Scientist: What surface of the target does this nanobody cover?

Colleague: The target is a DUF6074 family protein from Rhizobium. The binder covers helical stretches and a connecting loop, reaching toward the C-terminal tail, where exposed hydrophobic side chains lie among charged and polar ones. All structures and binding effects here come from computation, not measurement.

Scientist: Here is the target sequence: MSTGKHTTIPHLSWPAPECRIIAFPMVKRVRKIRETAVKWLEKPTERSADHYERQVTEAMETGLKKLGLPDSEVGEQIAAFWSAVDREARRLMDAQQWQG

And the starting nanobody: QVQLVETGGGSVQAGDSLTLSCAASERLDFNTLMGWYRQVPGKEREPVAALLESIGYTNYADSVEGRFTISRDNAKNTMYLRMSSLKPEDTAVYYCAAGEFSSSSSRFGYWGQGTQVTVSS

Predicted starting complex, target first:
């Protein structure tokens, strides 16, 4: 078990059936998180923001299921994505507040 | 066209508390960043506090953290700045501001006319 190969689970068993670690390049994942945060923050109503979040979640769920991920892992990936989007939204507000 | 009106300014003693209000003339969008700025004559306007309620974002200038609290009452279209443990250094004209988020443009597009806060030692 090599150090540094696993980014999130240092002591869990590694012979799990497949670690379907996200294959996207890190740059592409960061860009998607930022684009999602920006679009969400541009929504003028709670209803439109909720609708957008649902659209993104459904697309992600469909894509992850096509890769064969079990339901529990699909849920974990979606939750992690939205947590990252939330952190990025807050970073954008910090930058916007202190720029002027 | 949103109009912002500050009220609640006045003269107080060091250590006192004071609450400023910022009333908006119409309902603001869900993702509107609200803020308070202050200006001492001869100095640049400086940020004091900011709020984006949709995500629970708040931020404060270091000089006021722990003493000031920003909040909003959406039913009344009103934002507040509760100021406690006031110091003479807090003496300034306080402005409220509002801006919709936009990746292509800045920031606070609407500003109030300001309310004076004076803190005597």
């Amino acid at each position: 078990m090599s150090t540094g190969k696993h980014t999130t689970i240092p002591h869990l068993s590694w012979p799990a059936p497949e670690c379907r670690i996200i294959a996207f390049p890190m740059v592409k994942r960061v860009r998607k998180i930022r684009e999602t945060a920006v679009k969400w923050l541009e929504k003028p109503t709670e209803r439109s923001a909720d609708h957008y979040e649902r659209q993104v979640t459904e697309a992600m769920e469909t894509g992850l299921k096509k890769l064969g991920l079990p339901d529990s892992e699909v849920g974990e990936q979606i939750a992690a994505f939205w947590s990252a989007v939330d952190r990025e939204a807050r970073r954008l507000m910090d930058a916007q507040q202190w720029q002027g | 066209q949103v109009q912002l009106v500050e009220t609640g300014g006045g003269s107080v003693q060091a250590g006192d508390s004071l609450t400023l209000s910022c009333a908006a003339s119409e309902r603001l969008d869900f993702n509107t960043l609200m803020g308070w700025y202050r200006q001492v004559p001869g100095k640049e306007r400086e940020p004091v506090a900011a709020l984006l309620e949709s995500i629970g974002y708040t931020n404060y200038a270091d000089s006021v953290e722990g003493r000031f609290t920003i909040s909003r009452d959406n039913a009344k279209n009103t934002m507040y700045l509760r100021m406690s443990s006031l110091k003479p250094e807090d003496t300034a004209v306080y402005y409220c501001a509002a801006g919709e988020f936009s990746s292509s443009s800045s920031r606070f597009g609407y500003w109030g006319q300001g309310t004076q806060v004076t803190v005597s030692s």

Colleague: Numbering runs sequentially along each chain, without an antibody scheme. Each round's swaps are made in the binder and judged against the reference, the best design so far.

Scientist: Which way does F101→L shift affinity for the target?

Colleague: Downward; predicted affinity drops sharply. The binder's F101, in CDR3, lies against target V38, L41, E42, L92 and M93. With leucine, no reliable binding arrangement emerges. The smaller side chain may cover this mostly hydrophobic patch too poorly in the starting design.

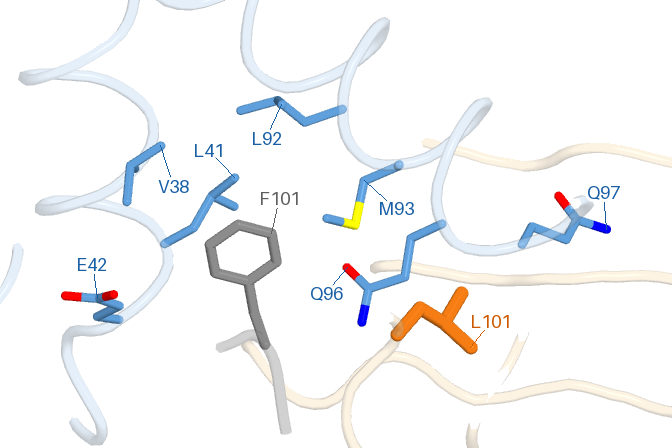
F101→L overlaid on the earlier pose near target V38, L41 and M93, with the old side chain gray, the new one orange and target residues blue. These views use one predicted model apiece and draw its polar contacts as dashes; the text goes by what most predictions agree on, which may be fewer bonds.

Scientist: Is D29→A/F101→L/S106→L harmful or helpful?

Colleague: Very harmful, the prediction suggests. In the reference, binder D29 in CDR1 rests against target P44, and binder S106 in CDR3 grazes target Q96. The variant has no dependable pose, so the added swaps don't rescue L101 here.

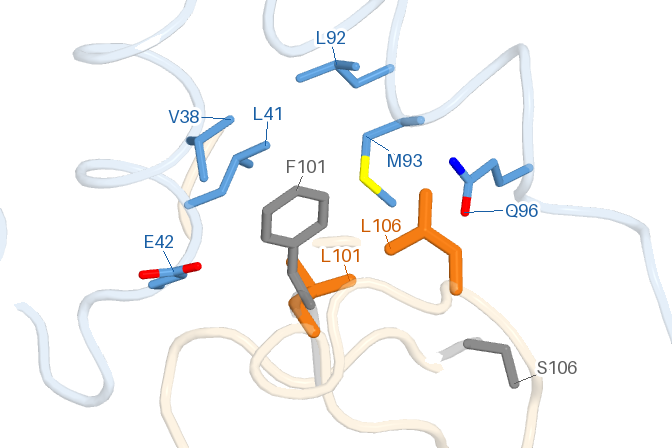
F101→L and S106→L with target L41, M93 and Q96.

Scientist: Should I prioritize G109→P when choosing which binders to make?

Colleague: Yes; predicted binding rises, and this becomes the reference. Neither glycine nor proline at this CDR3 position keeps a steady hold on the target, so contacts don't explain the gain. Proline restricts the backbone and may steady the loop in a useful shape.

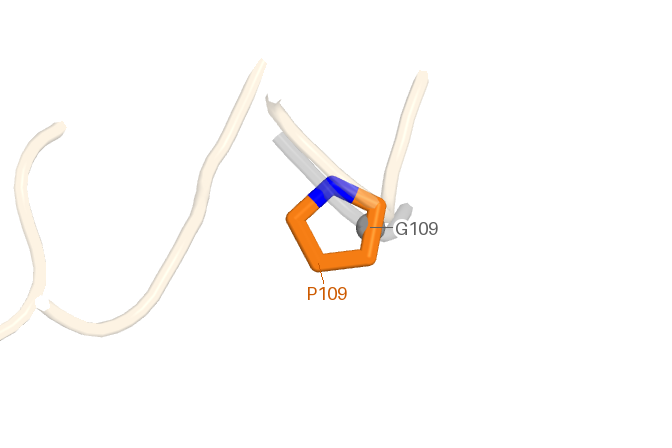
G109→P, with no target residue near enough to show.

Scientist: Might the G99→R variant be expected to bind more poorly?

Colleague: Yes, much poorer binding is expected. Binder G99 in CDR3 only brushes target Q96, and with arginine the complex can't be placed with confidence. A long, charged side chain may be hard to accommodate among these particular neighbors.

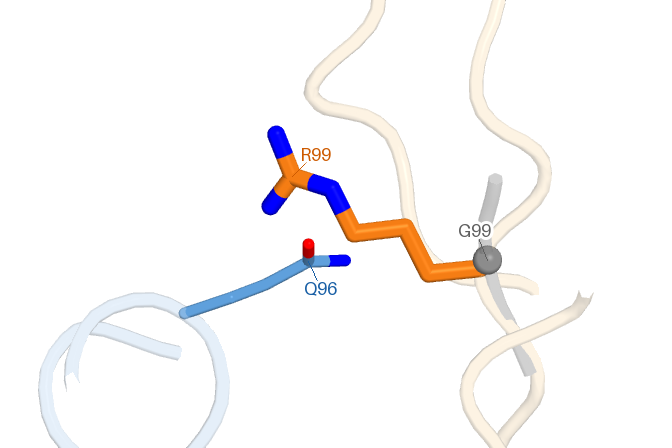
G99→R overlaid on the earlier pose beside target Q96.

Scientist: What does A50→S do to the interaction?

Colleague: It loosens the modelled interaction greatly. Binder A50 in CDR2 sits against target Q97, and the serine variant has no trustworthy pose. The added hydroxyl might be buried without a hydrogen-bond partner.

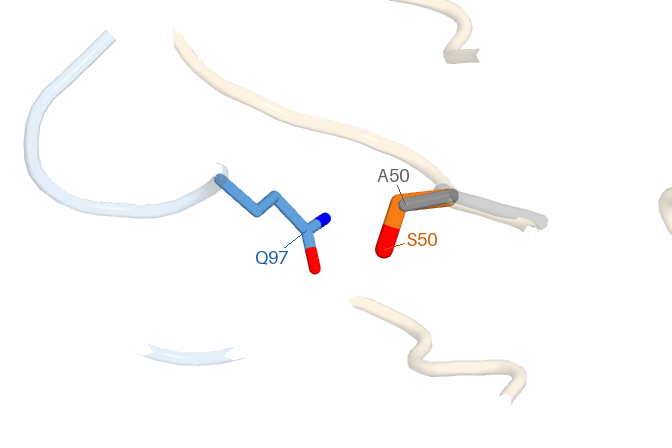
A50→S overlaid on the earlier pose beside target Q97.

Scientist: Is L33→M/I55→F/F108→V an upgrade or a downgrade?

Colleague: A big predicted downgrade, with no convincing complex. Binder L33 in CDR1 touches target M93 and Q96, while F108 in CDR3 skims target Q96 and Q97. Binder I55 in CDR2 nestles against target W40 and A89, its backbone hydrogen-bonding to R90. A rigid ring might crowd that spot, but no single swap can be blamed.

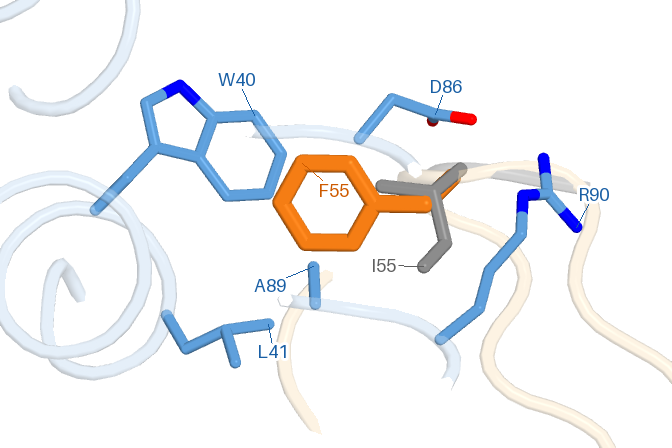
I55→F overlaid on the earlier pose among target W40, A89 and R90.

Scientist: Predict how F30→Y/L52→V/S102→A moves affinity.

Colleague: Likely far downward; no reliable pose remains. Binder F30 in CDR1 fits among target W40, T45, E46 and A49, with a backbone-to-backbone hydrogen bond to P44. Binder L52 in CDR2 meets target M93, and S102 in CDR3 has no lasting contact. Tyrosine's hydroxyl or valine's shorter reach could each spoil the fit.

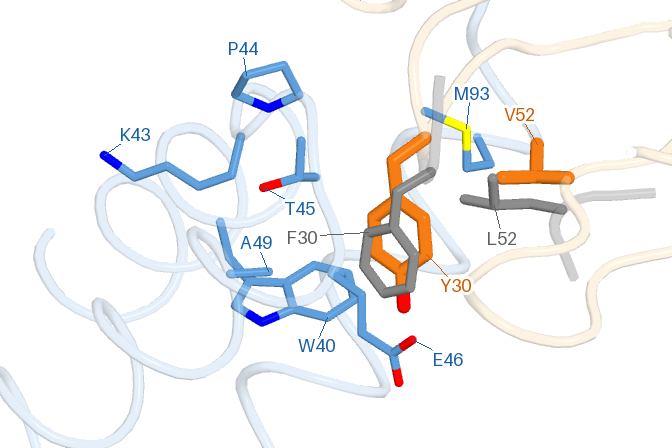
F30→Y and L52→V with target W40, P44, A49 and M93.

Scientist: Does D29→V/N59→L/F101→M help or harm?

Colleague: It apparently does a lot of harm, leaving the modelled pose uncertain. Binder N59 in CDR2 hydrogen-bonds to target D94 and Q97, which leucine's side chain cannot do. Methionine also replaces the ring at 101, and valine alters the residue facing target P44, so the cause is unresolved.

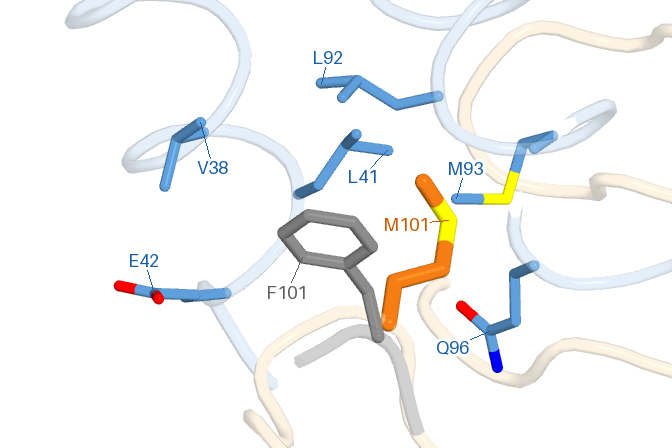
F101→M overlaid on the earlier pose near target L41, L92 and M93.

Scientist: With P109 in place, should I prioritize F101→L?

Colleague: No; predicted binding falls steeply. This time there is a pose, but a shifted one. Leucine keeps target L41 and M93 while giving up V38, E42 and L92. Binder L33 also loses target M93, and binder Y57 its packing against target R90. Shrinking one side chain seems to unsettle the wider interface.

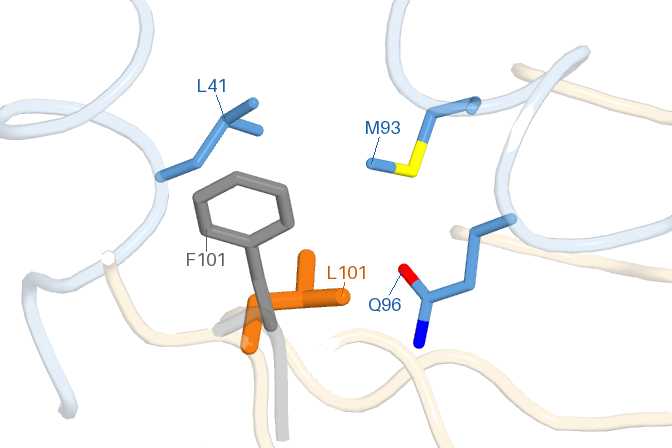
F101→L with the old binder overlaid on the new pose, near target L41, M93 and Q96.

Scientist: Would you expect L33→Q/I55→W/G99→S to bind more poorly?

Colleague: Yes, far more poorly, and the prediction settles on no clear pose. Glutamine makes the binder position facing target M93 polar, tryptophan adds much bulk beside target W40 and A89, and serine adds a side chain near target Q96. Any of these could contribute.

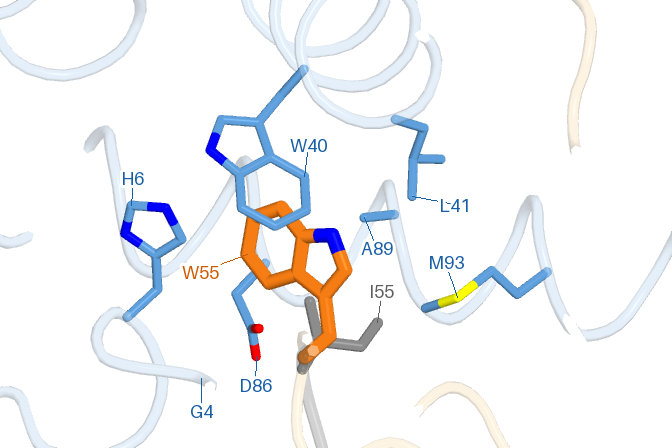
I55→W with target W40, L41, A89 and M93.

Scientist: Say what F101→W/S102→L/S103→T does to the interaction.

Colleague: It is predicted to weaken it severely, with no credible arrangement. Binder S103 lightly touches target V38 and E42, next to the patch F101 covers. Enlarging three consecutive CDR3 residues may overcrowd that area, though tryptophan isn't tested alone.

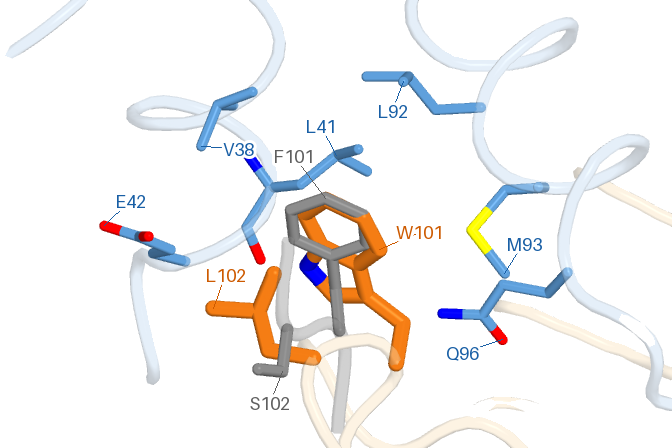
F101→W and S102→L with target V38, L41, E42 and M93.

Scientist: Upgrade or downgrade for R107→E?

Colleague: A large computed downgrade, and the pose becomes unreliable. Binder R107 in CDR3 has no persistent target contact, so no lost interaction accounts for it. Reversing the charge might disturb the loop, or be unwelcome near acidic target residues such as E42.

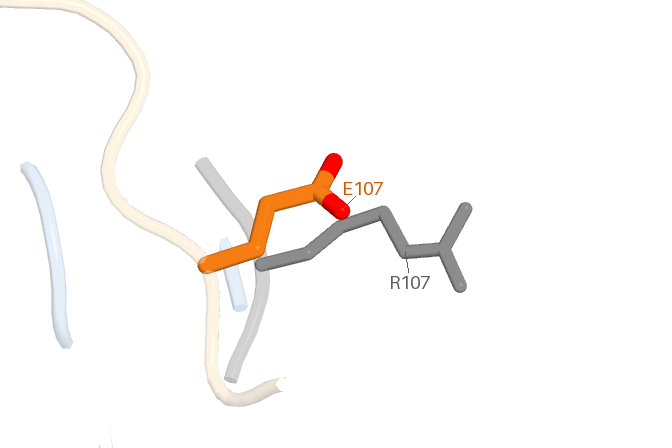
R107→E overlaid on the earlier pose, with no target residue in range.

Scientist: In which direction does G99→R/S102→T/S106→N shift affinity?

Colleague: Neither; affinity is likely about unchanged, and the reference stays. Binder R99 finds no steady partner, T102 grazes target E42, and N106 brushes target Q96 where serine leaned on target Q99. Binder L33 loses target Q96, F101 loses L92, and N59 its hydrogen bond to Q97. Yet arginine is tolerated here, so its effect seems to depend on the accompanying residues.

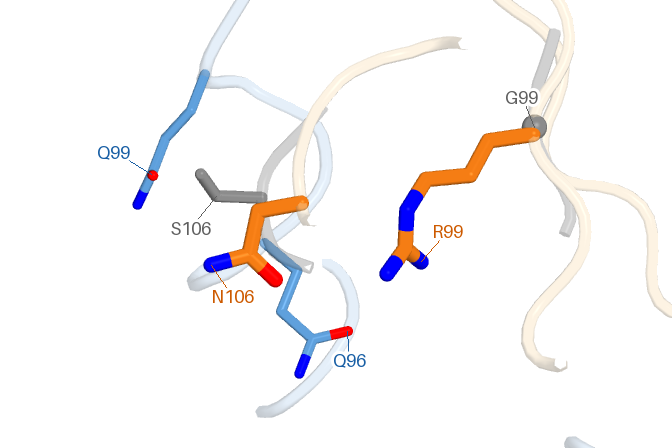
S106→N and G99→R with target Q96 and Q99.

Scientist: Is N31→F helpful or harmful?

Colleague: Strongly harmful, by prediction. Binder N31 in CDR1 hydrogen-bonds to the backbone of target W40, L41 and K43, where a helix gives way to a loop. Such helix ends expose backbone groups that suit a small amide. Phenylalanine can't supply those bonds, and no firm pose is found.

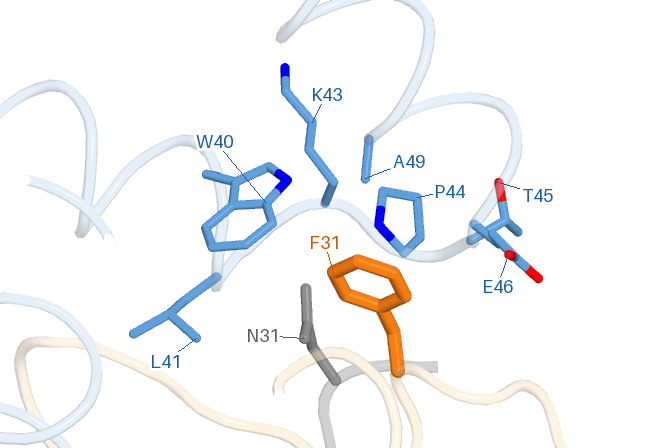
N31→F with target W40, L41 and K43.

Scientist: Does D29→Y/L52→I/S54→F deserve priority?

Colleague: No; expected binding falls a long way, without a reliable complex. Binder S54 in CDR2 just reaches target W40. New rings there and beside target P44 may lack room, while isoleucine changes the shape facing target M93. Their effects can't be separated.

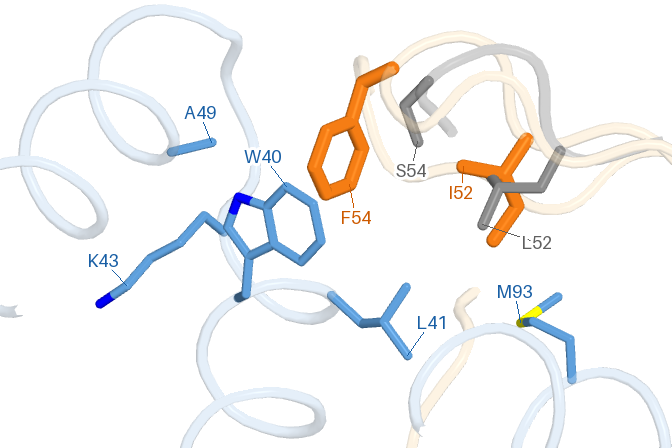
S54→F and L52→I with target W40, L41 and M93.

Scientist: Might N31→I bind more poorly?

Colleague: Yes, much poorer binding is predicted, again with no settled pose. Isoleucine is nearer asparagine's size than phenylalanine is, but its side chain can't hydrogen-bond to the target backbone either. That points to lost polar bonds rather than bulk alone.

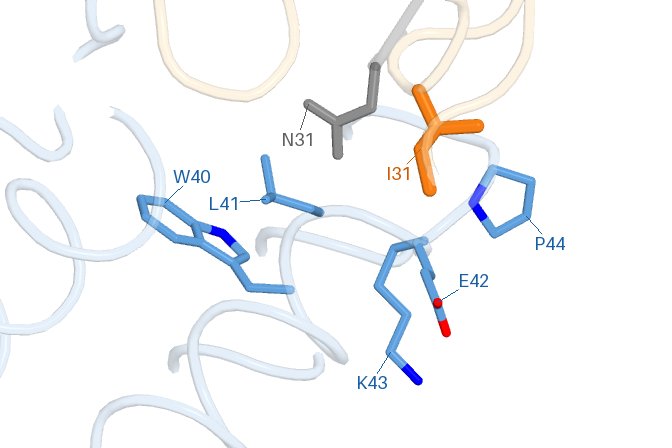
N31→I with target W40, L41, K43 and P44.

Scientist: What does D29→A/G99→R/F101→L do to the interaction?

Colleague: It tightens the predicted interaction and becomes the reference, keeping P109. Binder A29 still rests on target P44, and R99 now hydrogen-bonds to target Q96, which binder L33 no longer touches. L101 covers only target L41 and M93. G99→R and F101→L each do badly alone, so the gain seems to belong to the combination. Perhaps leucine leaves room for arginine, though dropping the charge at 29 may matter too.

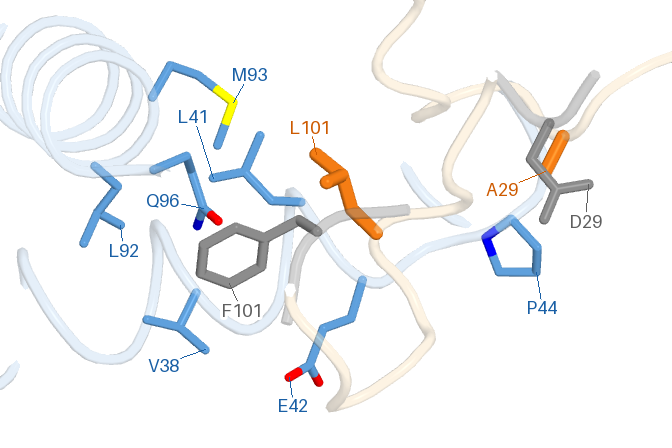
F101→L and D29→A with target L41, P44 and M93.

Scientist: Is L101→F/S102→T/S106→P an upgrade or a downgrade?

Colleague: A steep downgrade in the prediction. Binder F101 reaches target L41, E42, M93 and Q96. T102 trades serine's contact with target E42 for a backbone hydrogen bond to Q96, and position 106 stays unengaged. Meanwhile binder A29 loses target P44, F30 loses W40, and N31 exchanges its bond to W40's backbone for one to E42's. The new contacts seem not to compensate for a displaced CDR1.

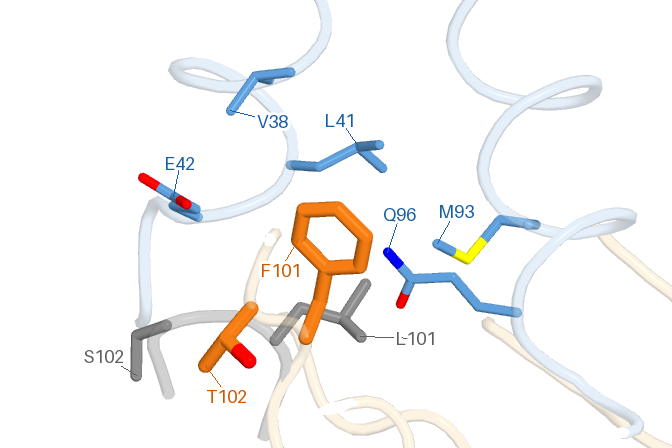
L101→F and S102→T with target L41, E42, M93 and Q96.

Scientist: Which way does S54→P/I55→L/G56→L move affinity?

Colleague: Well downward, according to the prediction. In CDR2, P54 retains target W40, L55 adds packing against target L41 and R90, and L56 skims R90 as glycine did. But binder A29 loses target P44, and N31 lets go of target W40 in favor of E42 and K43. Again, local gains accompany a disturbed CDR1, which may explain the drop.

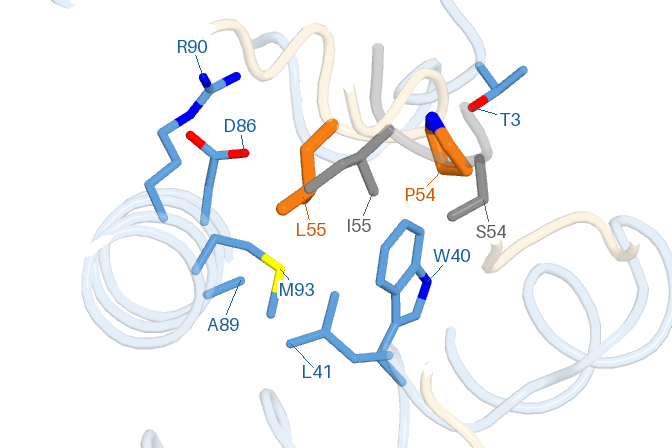
I55→L and S54→P with target W40, L41, A89 and R90.

Scientist: Which design comes out best overall?

Colleague: The one carrying D29→A/G99→R/F101→L/G109→P. It is predicted to bind far better than the start, with a confidently modelled interface. Its sequence is: QVQLVETGGGSVQAGDSLTLSCAASERLAFNTLMGWYRQVPGKEREPVAALLESIGYTNYADSVEGRFTISRDNAKNTMYLRMSSLKPEDTAVYYCAARELSSSSSRFPYWGQGTQVTVSS

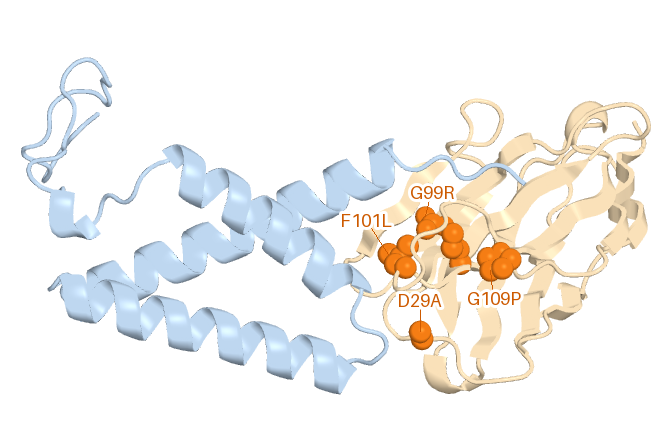
The final complex, with the target pale blue, the binder pale orange and side chains changed from the start as orange spheres.

Scientist: So what does this target want from a binder?

Colleague: The predictions favor a CDR1 seated where the target's helix ends, around W40 to P44. That means a small hydrogen-bonding amide at binder position 31 and phenylalanine at 30 against target W40 and A49, with alanine at 29 beside P44.

They also favor aliphatic side chains on the exposed hydrophobic surface: binder L33, L52 and L101 on target M93, and I55 on target W40 and A89. At the polar edge, binder Y57 hydrogen-bonds to target D94 and R99 to target Q96. Most of these positions are never varied alone, so their exact needs are less certain.

Keep proline at binder position 109, and carry A29, R99 and L101 as a set. Avoid hydrophobic replacements at 31, serine at 50 and glutamate at 107, and be wary of added bulk in CDR2. Above all, the predictions disfavor extra local contacts that come at the cost of CDR1's hold on target W40 and P44.